# Nanobody mutations at the interface with a plasmid stabilization protein

The target is a plasmid stabilization system protein from Cyanophyceae: MGTYSFSDAALADLETISVSLSEINPDLAIRFFEKVRDKCRQFAQFPNMGKNYSHIKTNLRGLIVENHIIFYFPRPDGIDIVRIINGYRDLESLNI

The starting nanobody, numbered sequentially along its chain, is: QVQLQESGGGLVQPGGSLRLSCAASGLIYLIADVGWFRQAPGKEREFVAMIDYRGGTTDYADSVKGRFTISRDNGKNTVYLQMDSLKPEDTAVYYCAADVSDRYPSRLASAYSSWGQGTQVTVSS

Predicted structure:
Amino acid sequence: MGTYSFSDAALADLETISVSLSEINPDLAIRFFEKVRDKCRQFAQFPNMGKNYSHIKTNLRGLIVENHIIFYFPRPDGIDIVRIINGYRDLESLNI
Amino acid sequence: QVQLQESGGGLVQPGGSLRLSCAASGLIYLIADVGWFRQAPGKEREFVAMIDYRGGTTDYADSVKGRFTISRDNGKNTVYLQMDSLKPEDTAVYYCAADVSDRYPSRLASAYSSWGQGTQVTVSS
Repeated sequence: MGTYSFSDAALADLETISVSLSEINPDLAIRFFEKVRDKCRQFAQFPNMGKNYSHIKTNLRGLIVENHIIFYFPRPDGIDIVRIINGYRDLESLNI
Repeated sequence: QVQLQESGGGLVQPGGSLRLSCAASGLIYLIADVGWFRQAPGKEREFVAMIDYRGGTTDYADSVKGRFTISRDNGKNTVYLQMDSLKPEDTAVYYCAADVSDRYPSRLASAYSSWGQGTQVTVSS
């Protein structure tokens, strides 16, 4: 069974997103978080399924939840989430 | 960072009931799995119950099954442990714990990265 973890930076990203969503509607934040965890569980079973982002950082992959990219490094037994970024941002300027 | 605070402990007679609350700060608690553990003097900390972030999956230690009920109210960022038919053997400090990652089995204390300070439950005549 594959596993997933969130880095401190990814948790900070989630907190920022949740504040923005909750200002619109608290249910949006809850639903977004549920989708994030569901997708992380899914990709933990197939760690190499995400889009290749090696041009940003070696071995980096990404998966999409709504308009955000969840960046992660695959492991043989799961994934380690490192950032969660709005997909409209300049991805080349990211600090990963 | 999730900060957890337990409340609702106290002294109760055998056969009585208590309801423990675990209040959390921070919006990422809305996606955390929550577990309850207990530790009696001189004993190892043991698993009591868990509830997942959606509230749809629960698990209980055999020693409390049928007597304890875990539930959550995400609108109040709070998880509850209803403890009925209490026995002297339930006397312990009860801790709530939370985690958003899925690294270890949920019955293990090592699965949880955030812990409360504990609340005392004493069941005595």

All structures and outcomes here are computed, not measured.

## CDR1, CDR2 and the target's helical face

Does the G26H, D33Q, R54T mutant bind more tightly than the starting design?

Result: No, it is predicted to bind less tightly, and cannot be placed reliably. Gly26 only grazes the target, but Asp33 forms a salt bridge with target Arg37, as Arg54 does with target Glu34 and Asp38. Neutralizing both is a plausible cause.

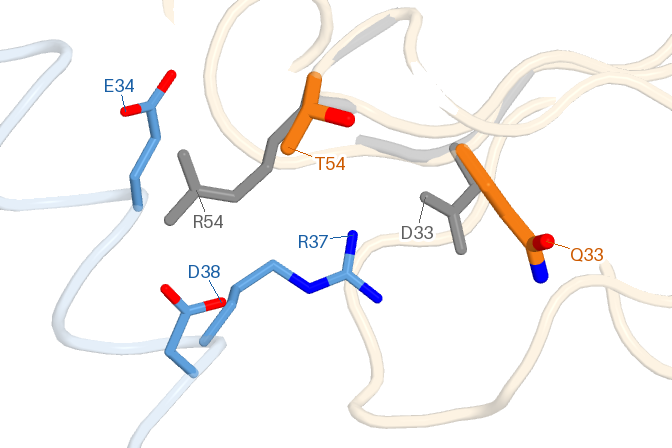
R54T and D33Q overlaid on the earlier pose near Glu34, Arg37 and Asp38, with old side chains gray, new ones orange and target residues blue. Dashes in these pictures mark polar contacts in a single prediction; a bond that most other predictions lack is treated as absent in the text.

Is there any binding penalty from V100P in CDR3?

Result: Yes, a predicted penalty, with no dependable pose. Val100 rests against target Phe6 and hydrogen-bonds through its backbone to target Arg37. Proline's ring may distort that stretch of backbone.

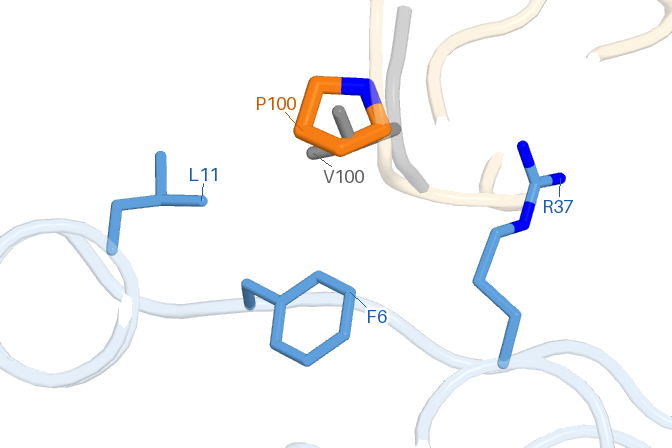
V100P near target Phe6, Leu11 and Arg37.

May I ask whether L27F, I28V and D33F are bad news for binding?

Result: Yes, predicted bad news, and the pose is uncertain. Leu27 lies against target Ser18 and Val19, and Ile28 against target Leu11, Leu14 and Glu15. Resizing them could spoil that fit, but Asp33's charge disappears too.

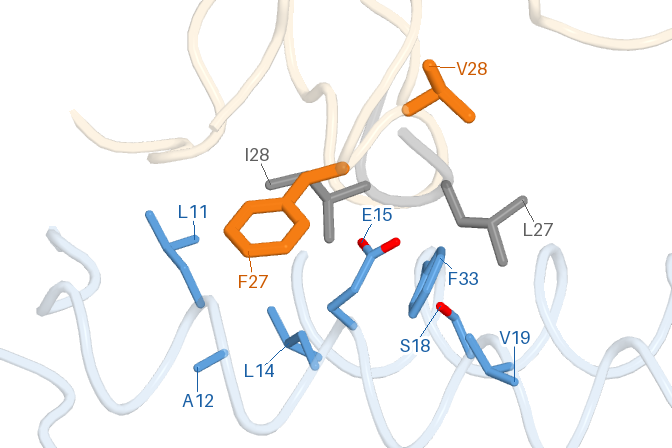
L27F and I28V overlaid on the earlier pose near target Leu11, Leu14, Glu15, Ser18 and Val19.

Would D33Y, Y53N and S101R compromise the binder's hold?

Result: Yes, the predicted hold is far weaker, with no reliable placement. Besides Asp33's salt bridge, this puts at risk Tyr53's contacts with target Glu34, Arg37 and Asp38, and Ser101's hydrogen bond to the target's Phe6 backbone.

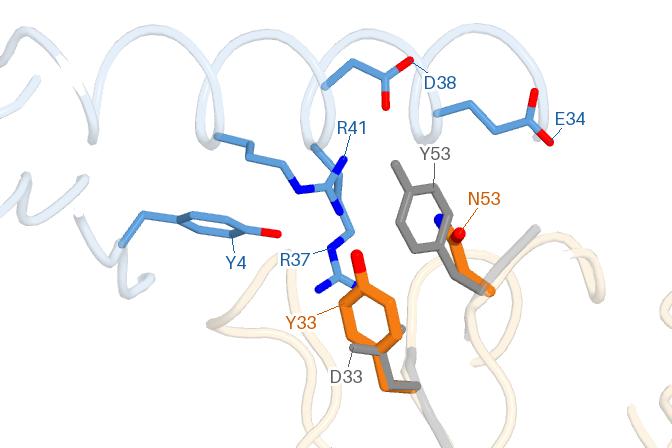
Y53N and D33Y overlaid on the earlier pose near target Glu34, Arg37 and Asp38.

What consequence do L30M, I31V and Y53F have for binding?

Result: Essentially none is predicted, and the starting design stays. Met30 meets target Ile30 as leucine did, while Val31 keeps target Phe33 but loses Arg37. Phe53 gives up the hydrogen bond to target Asp38 yet still covers Glu34 and Arg37, suggesting that the ring matters more than the hydroxyl here.

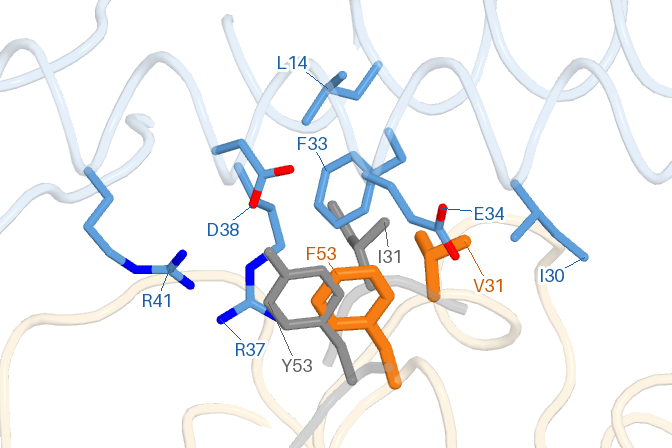
Y53F and I31V near target Phe33, Glu34, Arg37 and Asp38.

## CDR3 and the target's N-terminal strand

If S101N, D102G and S106R were made, would binding suffer?

Result: No, predicted binding improves, and all three carry forward in the best design so far. Asn101 preserves serine's contacts with target Ser5 and Phe6. Gly102 no longer leans on target Tyr4 but retains their backbone hydrogen bond. Tyr104 gains target Met1, while Leu27 loses target Val19 and Val100 loosens from target Phe6. Arg106 arrives near target Arg37, a like charge. These contacts do not clearly explain the gain, and no single mutation can take credit.

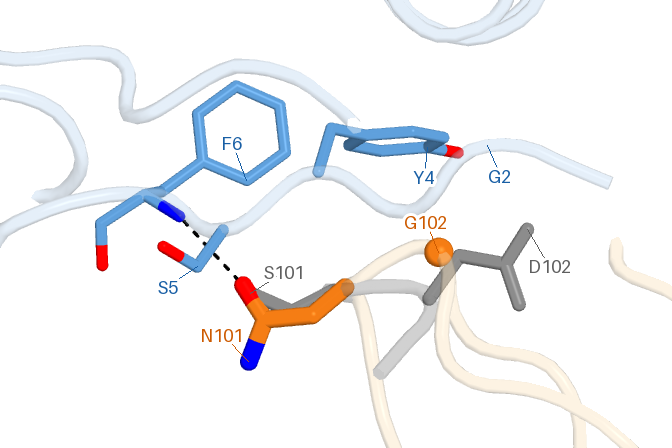
S101N and D102G beside target Tyr4, Ser5 and Phe6.

Does the I28R, V100E, Y104R mutant bind more tightly than the best design so far?

Result: No, less tightly in the prediction, with its position unresolved. Ile28 touches target Leu14 and Glu15, Val100 skims target Phe6 and Leu11, and Tyr104 meets target Met1. Charges probably suit these largely nonpolar surroundings poorly.

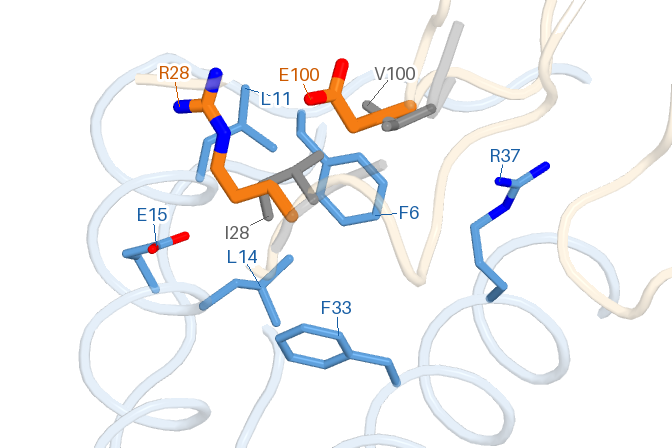
I28R and V100E near target Phe6, Leu11, Leu14 and Glu15.

Do Y53K, R54N and N101R carry a binding penalty?

Result: Yes, a penalty is predicted. The binder shifts: Lys53 meets target Tyr4 and Asn54 meets target Arg41, abandoning their links to Asp38. Arg101 bonds backbone to backbone with target Phe6, but Gly102's bond to target Tyr4 goes. New CDR1 contacts with target Ala29 and Phe33 apparently cannot compensate.

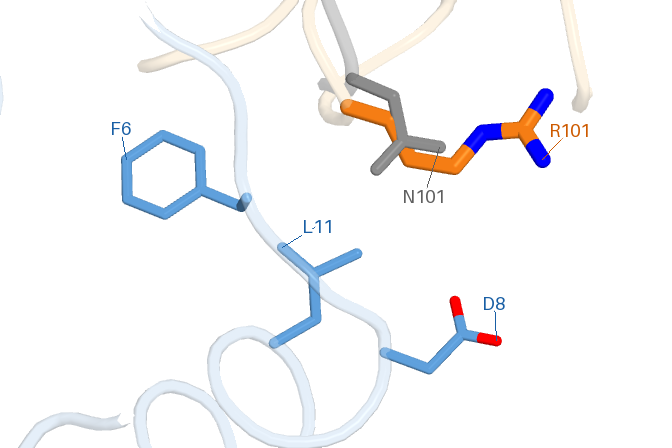
N101R near target Phe6, Asp8 and Leu11, with the old binder overlaid on the new pose.

## The loops around target Arg37 and Asp38

Is R54I bad news for binding?

Result: Yes, by the prediction. Arg54 pairs with target Asp38, whereas isoleucine finds no lasting contact. This lone mutation suggests that the acidic patch favors a long, positive side chain.

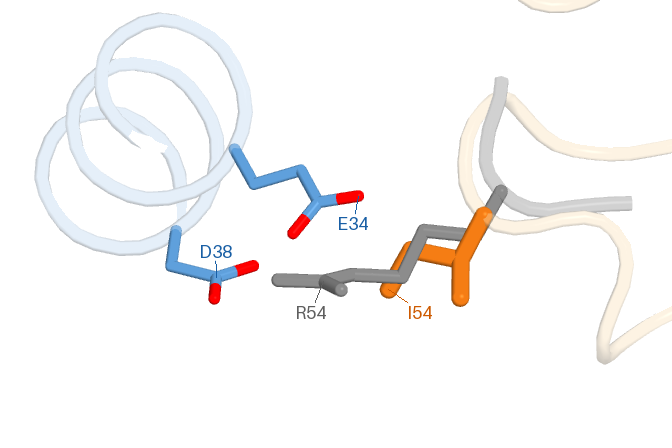
R54I near target Glu34 and Asp38.

Would R103K, R106A and S113H loosen the binder's hold?

Result: Yes, a looser hold is expected. Positions 103 and 113 make no stable target contact before or after, and Ala106 removes an apparent repulsion from target Arg37. The contacts leave this loss unexplained.

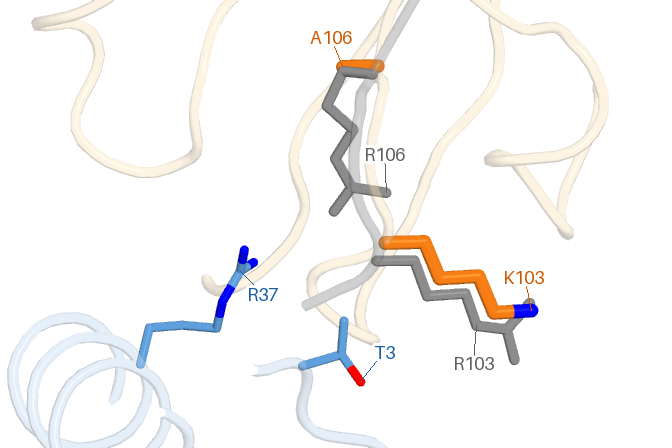
R103K and R106A with target Thr3 and Arg37.

What do Y53G, V100K and G102E do to binding?

Result: Predicted binding becomes far weaker, without a trustworthy pose. Gly53 removes the ring lying on target Glu34 and Arg37, Lys100 puts positive charge near that arginine, and Glu102 adds a side chain at the backbone link to target Tyr4. Any could contribute.

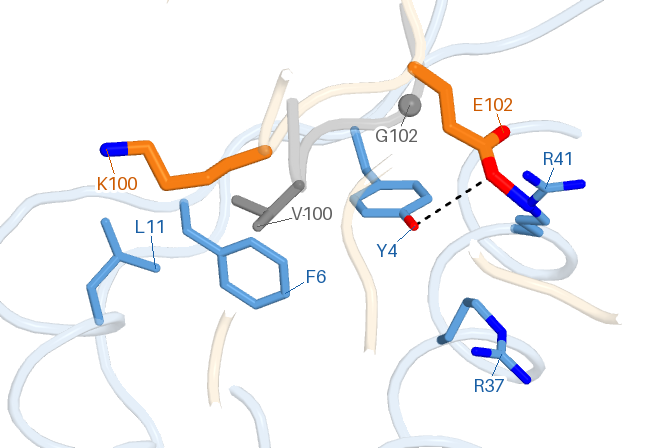
G102E and V100K near target Tyr4, Phe6 and Arg37.

Would binding suffer under I31V, R54S and D99A?

Result: Yes, it is predicted to suffer. Val31 loses target Arg37, Ser54 loses target Asp38, and Ala99 drops a faint contact with Arg37. The binder moves, regaining target Val19 but releasing Ser5 and Met1. Given R54I, the missing salt bridge is a reasonable suspect.

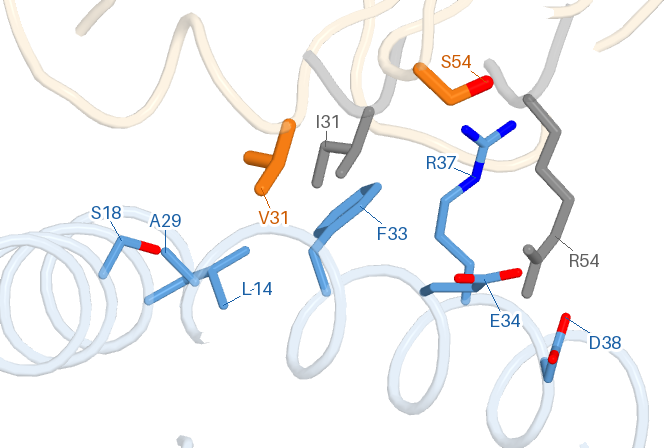
I31V and R54S near target Phe33, Glu34, Arg37 and Asp38.

## CDR1 and CDR2 along the helices

Does the A32P mutant bind more tightly than the best design so far?

Result: Yes, far more tightly in the prediction, so Pro32 carries forward. Like alanine, it only brushes target Arg37, but its neighbors rearrange. Leu27 gains target Glu15 and Tyr29 gains target Ser18 and Ser22, while Ile28 leaves target Leu14 and Ile31 stops pressing on target Phe33 and Arg37. Proline restricts the backbone, so it may hold CDR1 in a better-fitting shape.

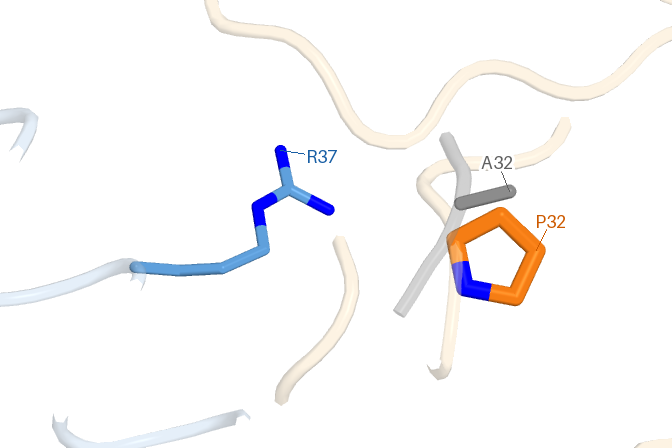
A32P beside target Arg37.

Is there a binding penalty from Y53L?

Result: Yes, a large predicted one. Tyr53 now spans target Glu34, Arg37, Asp38 and Arg41, hydrogen-bonding to the last two. Leucine reaches only target Ile30 and Glu34, and Asn101 loses its backbone bond to target Arg37. Since phenylalanine was tolerated in an earlier combination, a broad aromatic ring seems important.

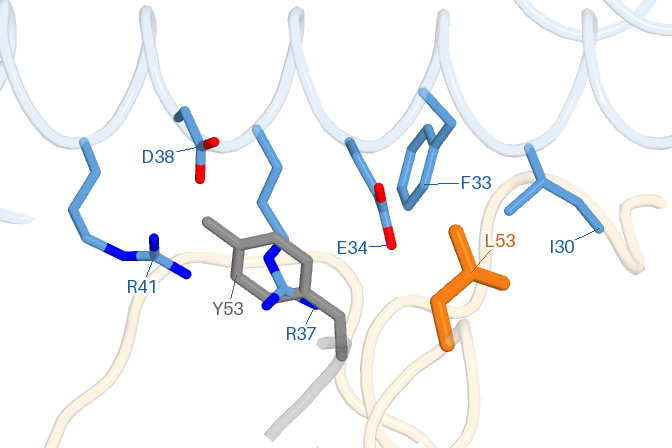
Y53L near target Ile30, Glu34, Arg37, Asp38 and Arg41.

May I ask whether R54N is bad news for binding?

Result: Yes, predicted binding weakens. Arg54 now forms salt bridges with target Glu34 and Asp38, which the shorter, neutral asparagine scarcely reaches. Tyr29 also loses target Pro26, and Asn101 its bond to target Arg37. Polarity alone appears insufficient.

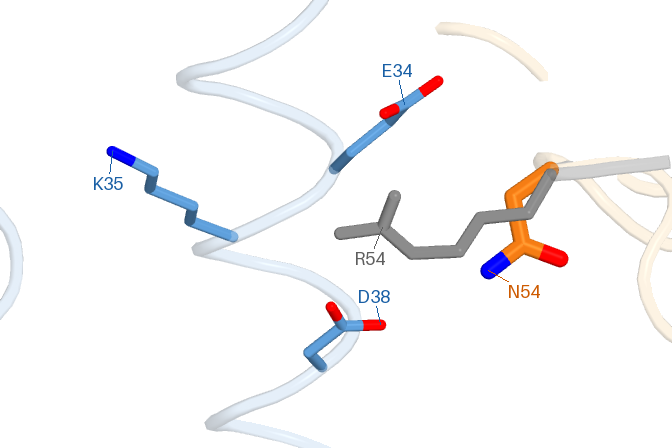
R54N near target Glu34, Lys35 and Asp38.

Would R54L compromise the binder's hold?

Result: Yes, the modelled hold weakens. Leucine still rests on target Glu34 but cannot form salt bridges, and Tyr53 no longer lies against target Asp38. Nonpolar contact seems no substitute for charge pairing.

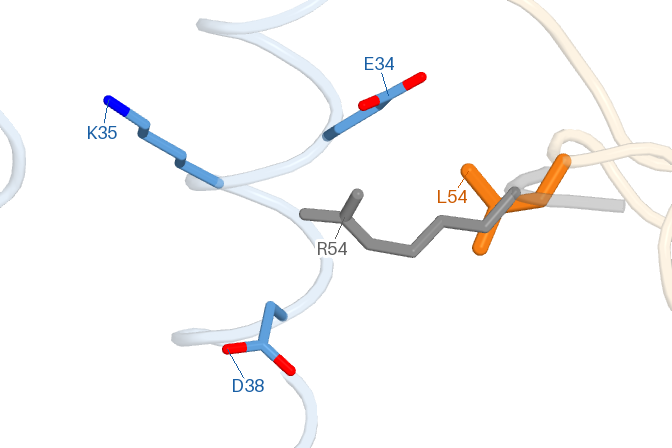
R54L near target Glu34, Lys35 and Asp38.

## CDR3 and the neighboring loops

What consequence do L30M, V100Y and N101E have for binding?

Result: Predicted binding becomes far weaker. Met30 retains target Leu14 and Phe33, and Tyr100 retains target Phe33 and its backbone bond to Arg37. Glu101 keeps target Ser5 and Phe6 but loses its own Arg37 bond. Contact with target Ile30 passes from Ile31 to Tyr29. These modest changes do not fully explain so large a drop.

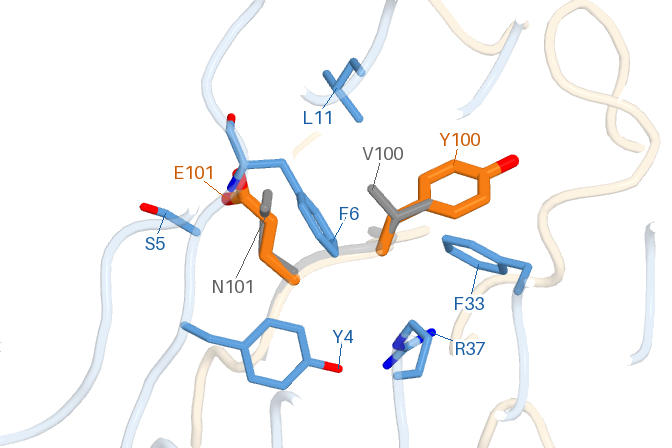
N101E and V100Y near target Ser5, Phe6, Phe33 and Arg37.

If Y53V, R54N and N101S were made, would binding suffer?

Result: Yes, severely in the prediction, and no pose is convincing. Removing CDR2's ring and positive charge together probably undermines its grip around target Glu34 and Asp38. The effect of restoring Ser101 beside the target's strand cannot be separated.

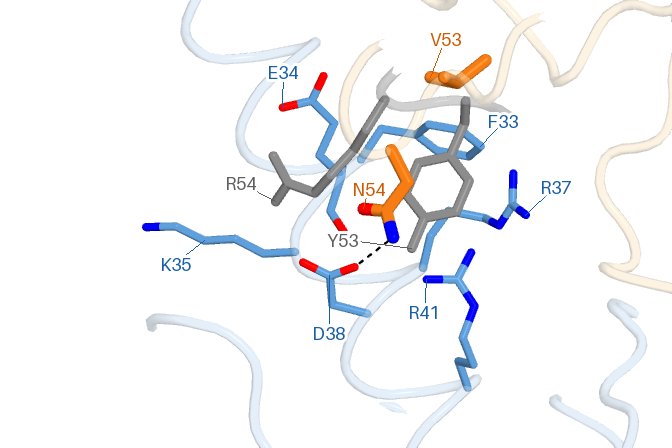
Y53V and R54N near target Glu34, Arg37, Asp38 and Arg41.

Does the D99G mutant bind more tightly than the best design so far?

Result: No, it is predicted to bind far less tightly. Either residue only grazes target Arg37, yet Val100 and Asn101 both lose their backbone bonds to it, and Tyr104 leaves target Met1. Asn101 gains contact with target Phe6, and Arg103 a backbone bond to target Tyr4. Asp99 may support a CDR3 shape that flexible glycine cannot maintain.

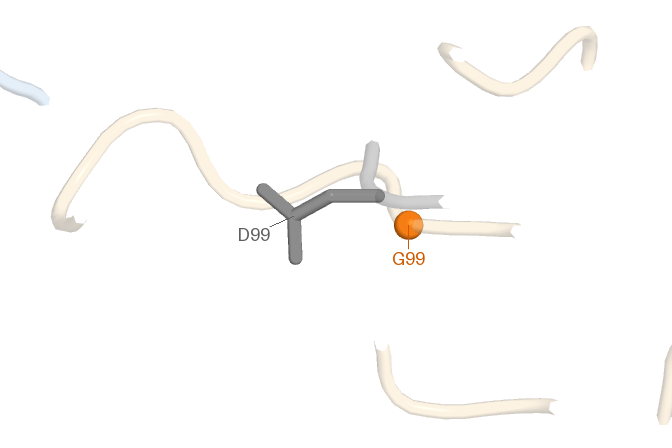
D99G, with no target residue close enough to be drawn.

## What this target wants from a binder

The best design overall combines A32P, S101N, D102G and S106R, with a confidently modelled interface and far stronger predicted binding than the start: QVQLQESGGGLVQPGGSLRLSCAASGLIYLIPDVGWFRQAPGKEREFVAMIDYRGGTTDYADSVKGRFTISRDNGKNTVYLQMDSLKPEDTAVYYCAADVNGRYPRRLASAYSSWGQGTQVTVSS

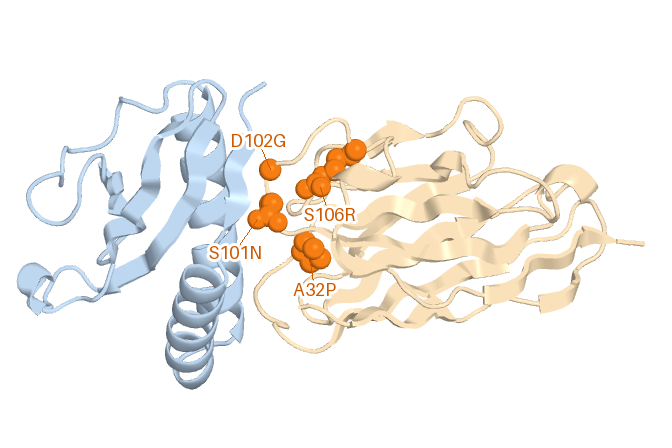
The final complex, with the target pale blue, the binder pale orange and side chains that differ from the start as orange spheres.

The predictions favor a binder that surrounds target Arg37 with Asp33's negative charge and backbone hydrogen bonds from positions 31, 100 and 101, although Asp33 was never changed alone. In CDR2, they favor an aromatic ring at 53 and arginine at 54, facing target Glu34 and Asp38.

In CDR1, they favor proline at 32, with Leu27, Tyr29, Leu30 and Ile31 fitting against the helical face. In CDR3, they favor keeping Asp99 and Val100, along with the combination of Asn101, Gly102 and Arg106. Positions 101 and 102 hydrogen-bond to the backbone of the target's strand, and Tyr104 meets target Met1.

They argue against neutral residues at 54, nonaromatic ones at 53, glycine at 99, and proline or, less certainly, charge at 100. Even positions with little target contact deserve care, since they may shape the loops that carry the interface.